Engineer: What is the target?

Analyst: A TRASH domain-containing protein from the DPANN group, possibly just one domain of it. The antibody Fv covers a site made of loops, short strands and a helix.

Engineer: Here is the target sequence: MGLFGLLKEKCVYCREPIEKEKEINAEIKIPGYVGVFKKNFCSQEHINAYKSEVSTVKKTSGGGCCG

And the starting Fv: VH: QVQLPESGPRLVKPSETLSLTCSVSGEFDDDDFNEWTWIRQHPGKGLEWIGNINEEGNKVYSPSLKTRLTISIDTSKNQFYLRLNSATAADTAVYYCARQYIKFGRFFPHLKPEIVWGQGTTVTVSS VL: DIVMTQSPLSLPVTPGEPASISCRSSQSLVDSDDQNLLDWYLQKPGQSPQLLIYLGSFTASGVPDRFSGSGSGTYFTLKISRVEAEDVGVYYCMQRTEDSQTFGQGTKVEIK

Computed backbone of the complex, before any changes:
Amino acid sequence: MGLFGLLKEKCVYCREPIEKEKEINAEIKIPGYVGVFKKNFCSQEHINAYKSEVSTVKKTSGGGCCG
Amino acid sequence: QVQLPESGPRLVKPSETLSLTCSVSGEFDDDDFNEWTWIRQHPGKGLEWIGNINEEGNKVYSPSLKTRLTISIDTSKNQFYLRLNSATAADTAVYYCARQYIKFGRFFPHLKPEIVWGQGTTVTVSS
Amino acid sequence: DIVMTQSPLSLPVTPGEPASISCRSSQSLVDSDDQNLLDWYLQKPGQSPQLLIYLGSFTASGVPDRFSGSGSGTYFTLKISRVEAEDVGVYYCMQRTEDSQTFGQGTKVEIK
Repeated sequence: MGLFGLLKEKCVYCREPIEKEKEINAEIKIPGYVGVFKKNFCSQEHINAYKSEVSTVKKTSGGGCCG
Repeated sequence: QVQLPESGPRLVKPSETLSLTCSVSGEFDDDDFNEWTWIRQHPGKGLEWIGNINEEGNKVYSPSLKTRLTISIDTSKNQFYLRLNSATAADTAVYYCARQYIKFGRFFPHLKPEIVWGQGTTVTVSS
Repeated sequence: DIVMTQSPLSLPVTPGEPASISCRSSQSLVDSDDQNLLDWYLQKPGQSPQLLIYLGSFTASGVPDRFSGSGSGTYFTLKISRVEAEDVGVYYCMQRTEDSQTFGQGTKVEIK
């Protein structure tokens, strides 16, 4: 809960509060879930890192065959 | 823990609209990736998915119900709704709402889904 | 629409023995990230359904090790290595793509 009702959004990737002027929104697609989710991040680097983690969670080995 | 009581008329007349409300209460994180679901189970039959809506208002409907179906959400009240027009006896079922979600943040080896079901409410469509 | 077909529809079991349930889909459930969008649920008598397996093979929170899922594409299997009395109920496979969700017909597991 933020002071005076002014809540800072938290970065999805690092979970730290974000300064308002640095807040970046990104659409996140979760496999098997409807549509997209608009989430807040503190940097493009964190957006990219999060999206990379989401896409690799499913794989059990790096040697998996791709079409 | 999250609770999802279903509410609405238990008896609906044929041709009228079946309307249900799912009220979401208890400890849950709005920052999670939340998907809100309606499912029904006909007497003596298996589960049938009705539709989903996410917190952004994106929605997907069962093709068999799509022409009669509206799902909506009011995030200010923590409620989501089911409207099924032109009810028939075939719509008699136990109706469940559910929260399907992925925890906010990182440091999980898998995007592990979680699900919490409502207790279900029986709706009978009969004269 | 994706049709999900379970076999068998009724499965009488003896506690301590293995059990196996199959699920076939009319279309491949593999997404662009090579995930199998297939979940397994158990509805115990008088209870709401509970998630057992997600993404074809991953075990949900609190689910005993005796449950496992395998398969890919259009054919999936749920196995119980040693059935216990508490495992009775109706098992459902469910596909979940962003376009739809579909349950199989259910497999009723009960003690002989």

How should I read the results?

Analyst: All structures and binding outcomes are computed, with none measured. Numbering runs sequentially along each chain. Antibody residues carry VH or VL, and the rest are the target's.

Engineer: The first round combines VH F104L and G105Q with VL F58S and R96D. Is this variant worse at binding?

Analyst: Yes, it is predicted to be far worse, with no reliable pose. Originally, VH Phe104 rests against the target's Lys10–Arg15 loop, and VL Arg96 hydrogen-bonds to the Gly32 backbone. Leucine offers less surface and aspartate cannot donate that bond, but no change is isolated.

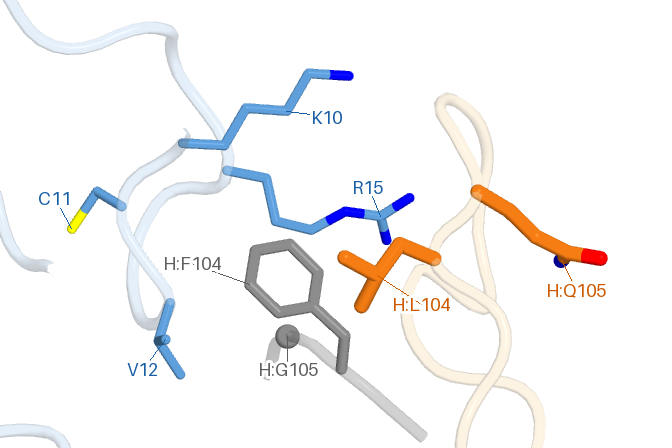
VH F104L and G105Q laid onto the earlier pose near target Lys10, Cys11, Val12 and Arg15, with old side chains gray, new ones orange and target residues blue. The close-ups each come from a single predicted structure, whose polar contacts are dashed; some don't hold up in repeat predictions, and the text doesn't count them.

Engineer: Could VH D32Y, F33R and Y101L with VL L37R weaken the interaction?

Analyst: Yes, they likely weaken it greatly, and the placement becomes uncertain. VH Phe33 normally nestles among target Val12, Ile28, Ile30, Phe37, Lys39 and Tyr50, while VL Leu37 meets Pro31. Charged arginines plausibly suit neither largely nonpolar spot.

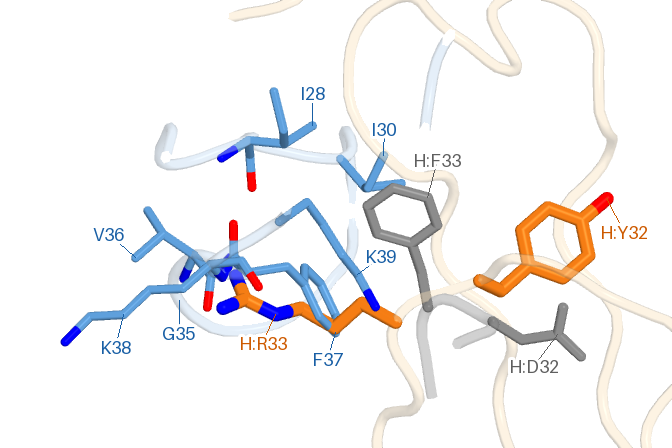
VH F33R and D32Y laid onto the earlier pose near target Ile28, Ile30, Phe37 and Lys39.

Engineer: Is the variant with VH E56S, K59T, G105R and H110L predicted to be the better binder?

Analyst: No, predicted worse, without a dependable pose. VH Glu56 lies along target Lys38 and bonds to its backbone, which serine may be too short to reach. Arginine at VH 105 could also crowd nearby Arg15.

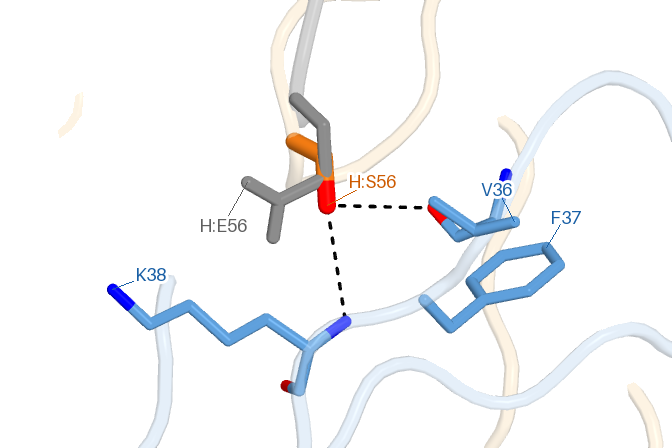
VH E56S beside target Val36, Phe37 and Lys38.

Engineer: Do VH D31S, N54L and R106K with VL R96N improve binding?

Analyst: No, they are expected to make it much worse, and no trustworthy pose emerges. VH Asn54 hydrogen-bonds to the backbone of target Val34 and Val36, which leucine's side chain cannot do. The VL Arg96 bond to Gly32 is also at risk.

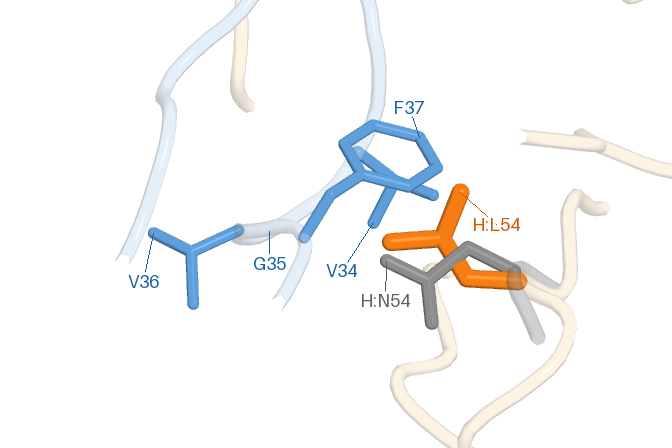
VH N54L laid onto the earlier pose near target Val34, Gly35, Val36 and Phe37.

Engineer: Does the Fv bind better with VH F108G and VL Q35N?

Analyst: Yes, better in the prediction, so this becomes the working design. VH Phe108 in CDR-H3 has no lasting target contact, and glycine there just brushes Glu53. VL Asn35 keeps Pro31 but gives up Lys58. The contacts don't explain the gain, though glycine may let the loop settle differently.

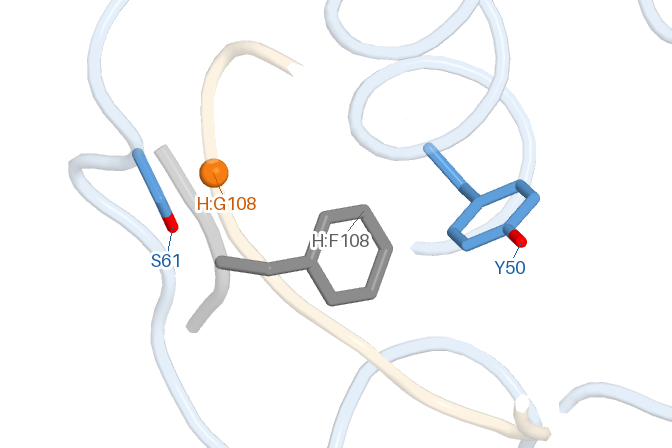
VH F108G with target Tyr50 and Ser61.

Engineer: Is the variant adding VH D31F and H110L with VL D33N worse at binding?

Analyst: No, it is predicted to be better, and these changes carry forward. VH Asp31 in CDR-H1 bonds to the target at Lys39 but sits near the like-charged Glu9. Phenylalanine removes that clash and lies against Lys10, Val12 and Arg15. VL Asn33 adds a bond to the Ser55 backbone, while VH Leu110 only grazes Lys58. The pose shifts, taking VH Phe104 toward Ile30 and Val54, so the credit is shared.

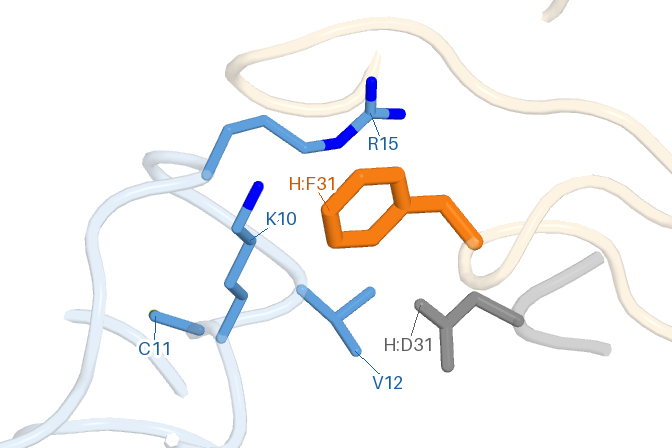
VH D31F, with the old binder laid onto the new pose, near target Lys10, Cys11, Val12 and Arg15.

Engineer: Could VH F31S and I102F with VL T59R weaken the interaction?

Analyst: Yes, they likely weaken it severely, leaving the pose unresolved. Serine cannot cover target Lys10, Val12 and Arg15 as the VH Phe31 ring does. VH Ile102 fits against Ile30 and Tyr33, where phenylalanine may be too bulky.

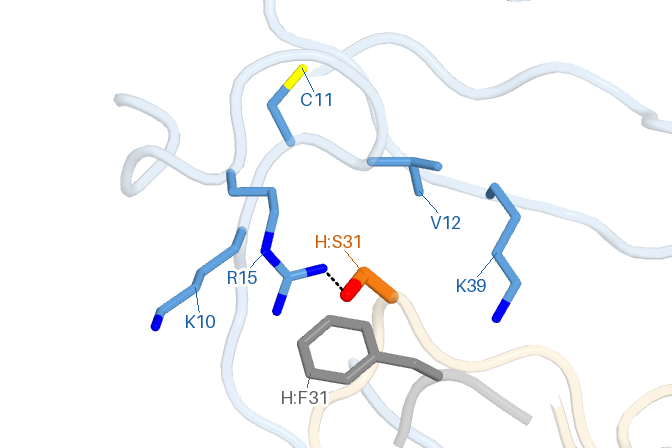
VH F31S near target Lys10, Val12, Arg15 and Lys39.

Engineer: Is the variant with VH K59T, P109G and P113V plus VL F58N predicted to be the better binder?

Analyst: Yes, predicted better, and it becomes the working design. In CDR-L2, VL Phe58 only skims target Lys58, whereas asparagine hydrogen-bonds to the Lys59 backbone. The changed VH residues hardly meet the target, but VH Ile102 gains a backbone bond with Tyr33 and contact with Val57. Removing the prolines may let CDR-H3 adjust.

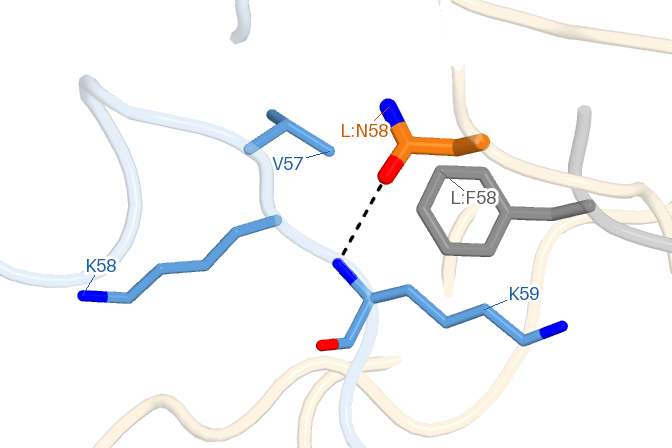
VL F58N beside target Val57, Lys58 and Lys59.

Engineer: Do VH E55W, T59F and G108F improve binding?

Analyst: No, binding is predicted to be far worse, with no convincing placement. Tryptophan cannot make the VH Glu55 salt bridge to target Lys39. Phenylalanine also returns to VH 108, where glycine now lies close to Tyr13 and the helix, perhaps leaving little room.

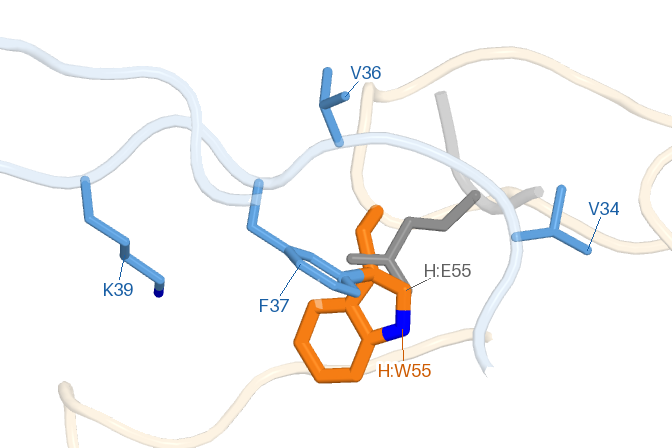
VH E55W near target Val34, Val36, Phe37 and Lys39.

Engineer: Does the Fv bind better with VH F31W and VL N35D?

Analyst: No, the modelled binding is much worse. Tryptophan loses the hold that VH Phe31 has on target Lys10, Val12 and Arg15, so being aromatic seems insufficient. VL Asp35 keeps the bond to the Val57 backbone but loses the one to Ser55, along with the Pro31 contact. Either change could be responsible.

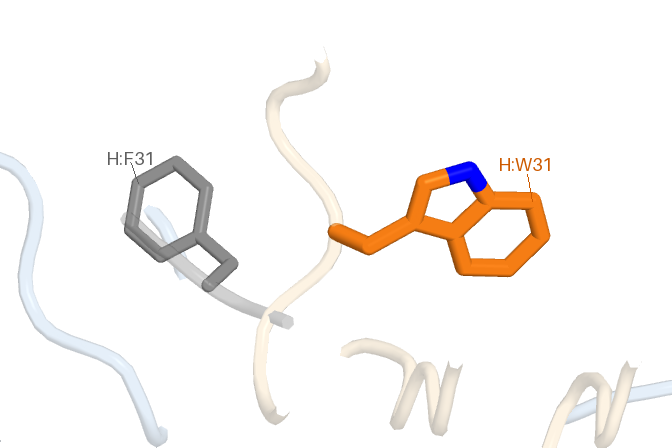
VH F31W, with the old binder laid onto the new pose and no target residue close enough to draw.

Engineer: Is the variant with VH N54D, T59A and F107Y plus VL E98Y worse at binding?

Analyst: Yes, it is predicted to be worse. VH Asp54 loses the backbone bonds to target Val34 and Val36, plausibly because it lacks asparagine's donor group. Neighboring VH Glu55 loses its salt bridge to Lys39. VL Tyr98 reaches Pro31 but forfeits the salt bridge to Lys29. VH Tyr107 keeps phenylalanine's contacts, making it a less likely cause.

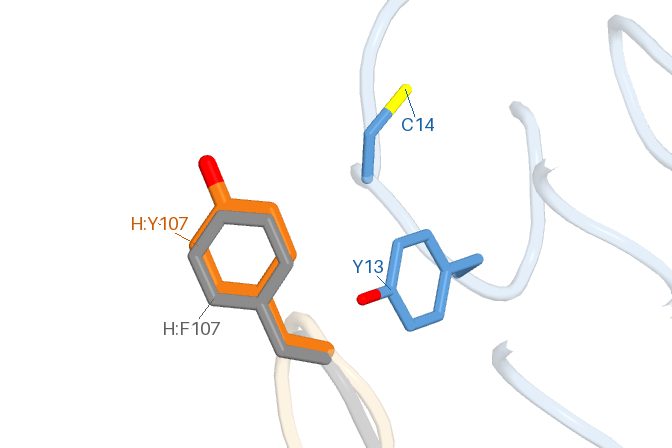
VH F107Y beside target Tyr13 and Cys14.

Engineer: Could VH R106A and F107G with VL D34G weaken the interaction?

Analyst: Unlikely; predicted binding stays similar, and the working design stands. Alanine drops the VH Arg106 salt bridge to target Glu16 and its bond to Cys14. VH Gly107 loses the ring contacts but keeps the backbone-to-backbone bond with Tyr13, which needs no side chain. VL 34 stays clear of the target either way.

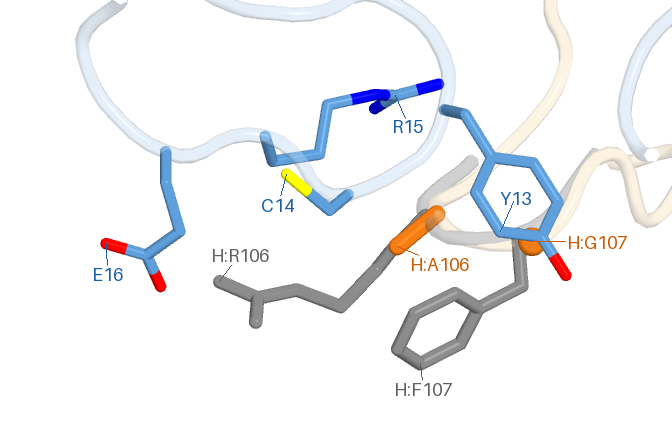
VH R106A and F107G near target Tyr13, Cys14, Arg15 and Glu16.

Engineer: Is the variant with VH F31S and G108P plus VL T59R predicted to be the better binder?

Analyst: No, predicted worse. VH Ser31 lets go of target Lys10, Val12 and Arg15. VH Pro108 meets Lys58 instead of the helix, and VH Ile102 loses its Tyr33 bond and Val57 contact. VL Arg59 only grazes Gly63. The missing ring is a plausible cause, but F31S and T59R always appear together.

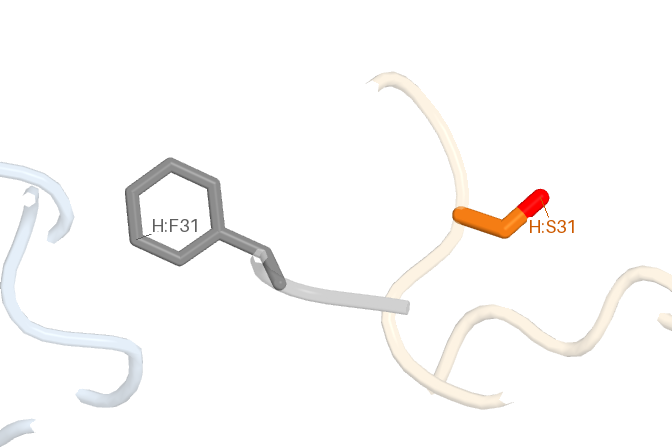
VH F31S, with the old binder laid onto the new pose and no target residue close enough to draw.

Engineer: Do VH V60A, R106A and F107G improve binding?

Analyst: No, they are roughly neutral in the prediction, so they aren't kept. VH Ala60 still touches target Val34, as valine does. VH 106 and 107 again shed their side-chain contacts while the backbone bond to Tyr13 survives, suggesting those side chains contribute little overall.

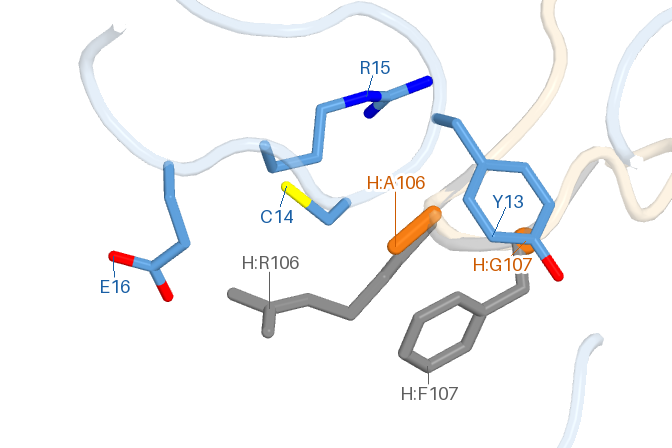
VH R106A and F107G beside target Tyr13, Cys14, Arg15 and Glu16.

Engineer: Does the Fv bind better with VH F33Y, E35D, N54H and R106P?

Analyst: No, it is expected to bind far worse, and the pose is unreliable. Tyrosine at VH 33 brings a hydroxyl toward target Ile28 and Ile30. The shorter VH Asp35 may miss the Val34 backbone, histidine may not reproduce the VH Asn54 bonds, and proline constrains CDR-H3. Their effects cannot be separated.

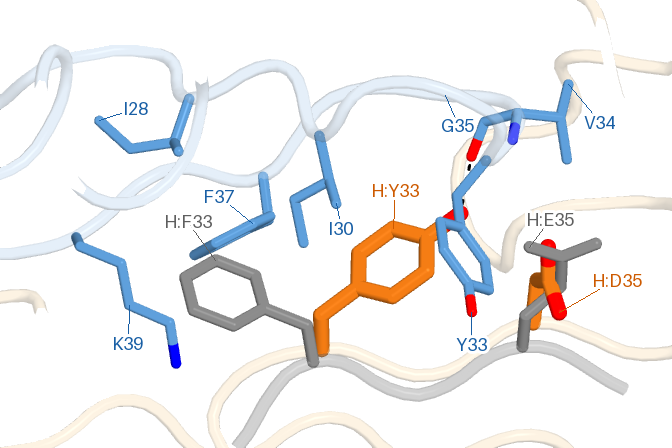
VH F33Y and E35D near target Ile28, Ile30, Tyr33, Val34 and Phe37.

Engineer: Which design comes out best overall?

Analyst: The one from round eight, with VH D31F, K59T, F108G, P109G, H110L and P113V, plus VL D33N, Q35N and F58N. It is predicted to bind far better than the start, with a moderately confident interface.

Its sequence is: VH: QVQLPESGPRLVKPSETLSLTCSVSGEFDDFDFNEWTWIRQHPGKGLEWIGNINEEGNTVYSPSLKTRLTISIDTSKNQFYLRLNSATAADTAVYYCARQYIKFGRFGGLLKVEIVWGQGTTVTVSS VL: DIVMTQSPLSLPVTPGEPASISCRSSQSLVDSNDNNLLDWYLQKPGQSPQLLIYLGSNTASGVPDRFSGSGSGTYFTLKISRVEAEDVGVYYCMQRTEDSQTFGQGTKVEIK

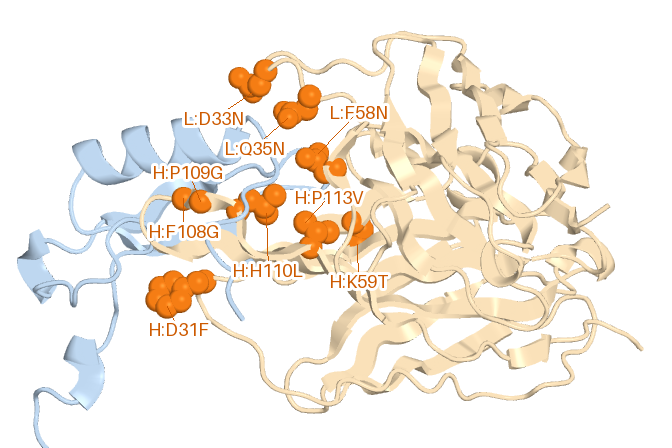
The final complex, with the target pale blue, the binder pale orange and side chains that differ from the start as orange spheres.

Engineer: So what does this target want from a binder?

Analyst: The predictions favor nonpolar cover: VH Phe31 over target Val12, VH Phe33 among Ile28, Ile30 and Phe37, and VH Ile102 and Phe104 around Ile30. They favor hydrogen bonds to exposed target backbone, from VH Glu35, Asn54 and Glu56 along Val34–Lys38, VL Arg96 at Gly32, and VL Asn33, Asn35 and Asn58 along Ser55–Lys59. Acidic VH Glu55 and VL Glu98 pair with Lys39 and Lys29.

Glycine appears to suit VH 108, while VH 60, 106 and 107 tolerate small residues. The predictions argue against replacing VH Phe31, Phe33 or Asn54, putting charge into the nonpolar patches, or removing the salt bridges to those lysines. Since the changes come in groups, each preference remains an inference.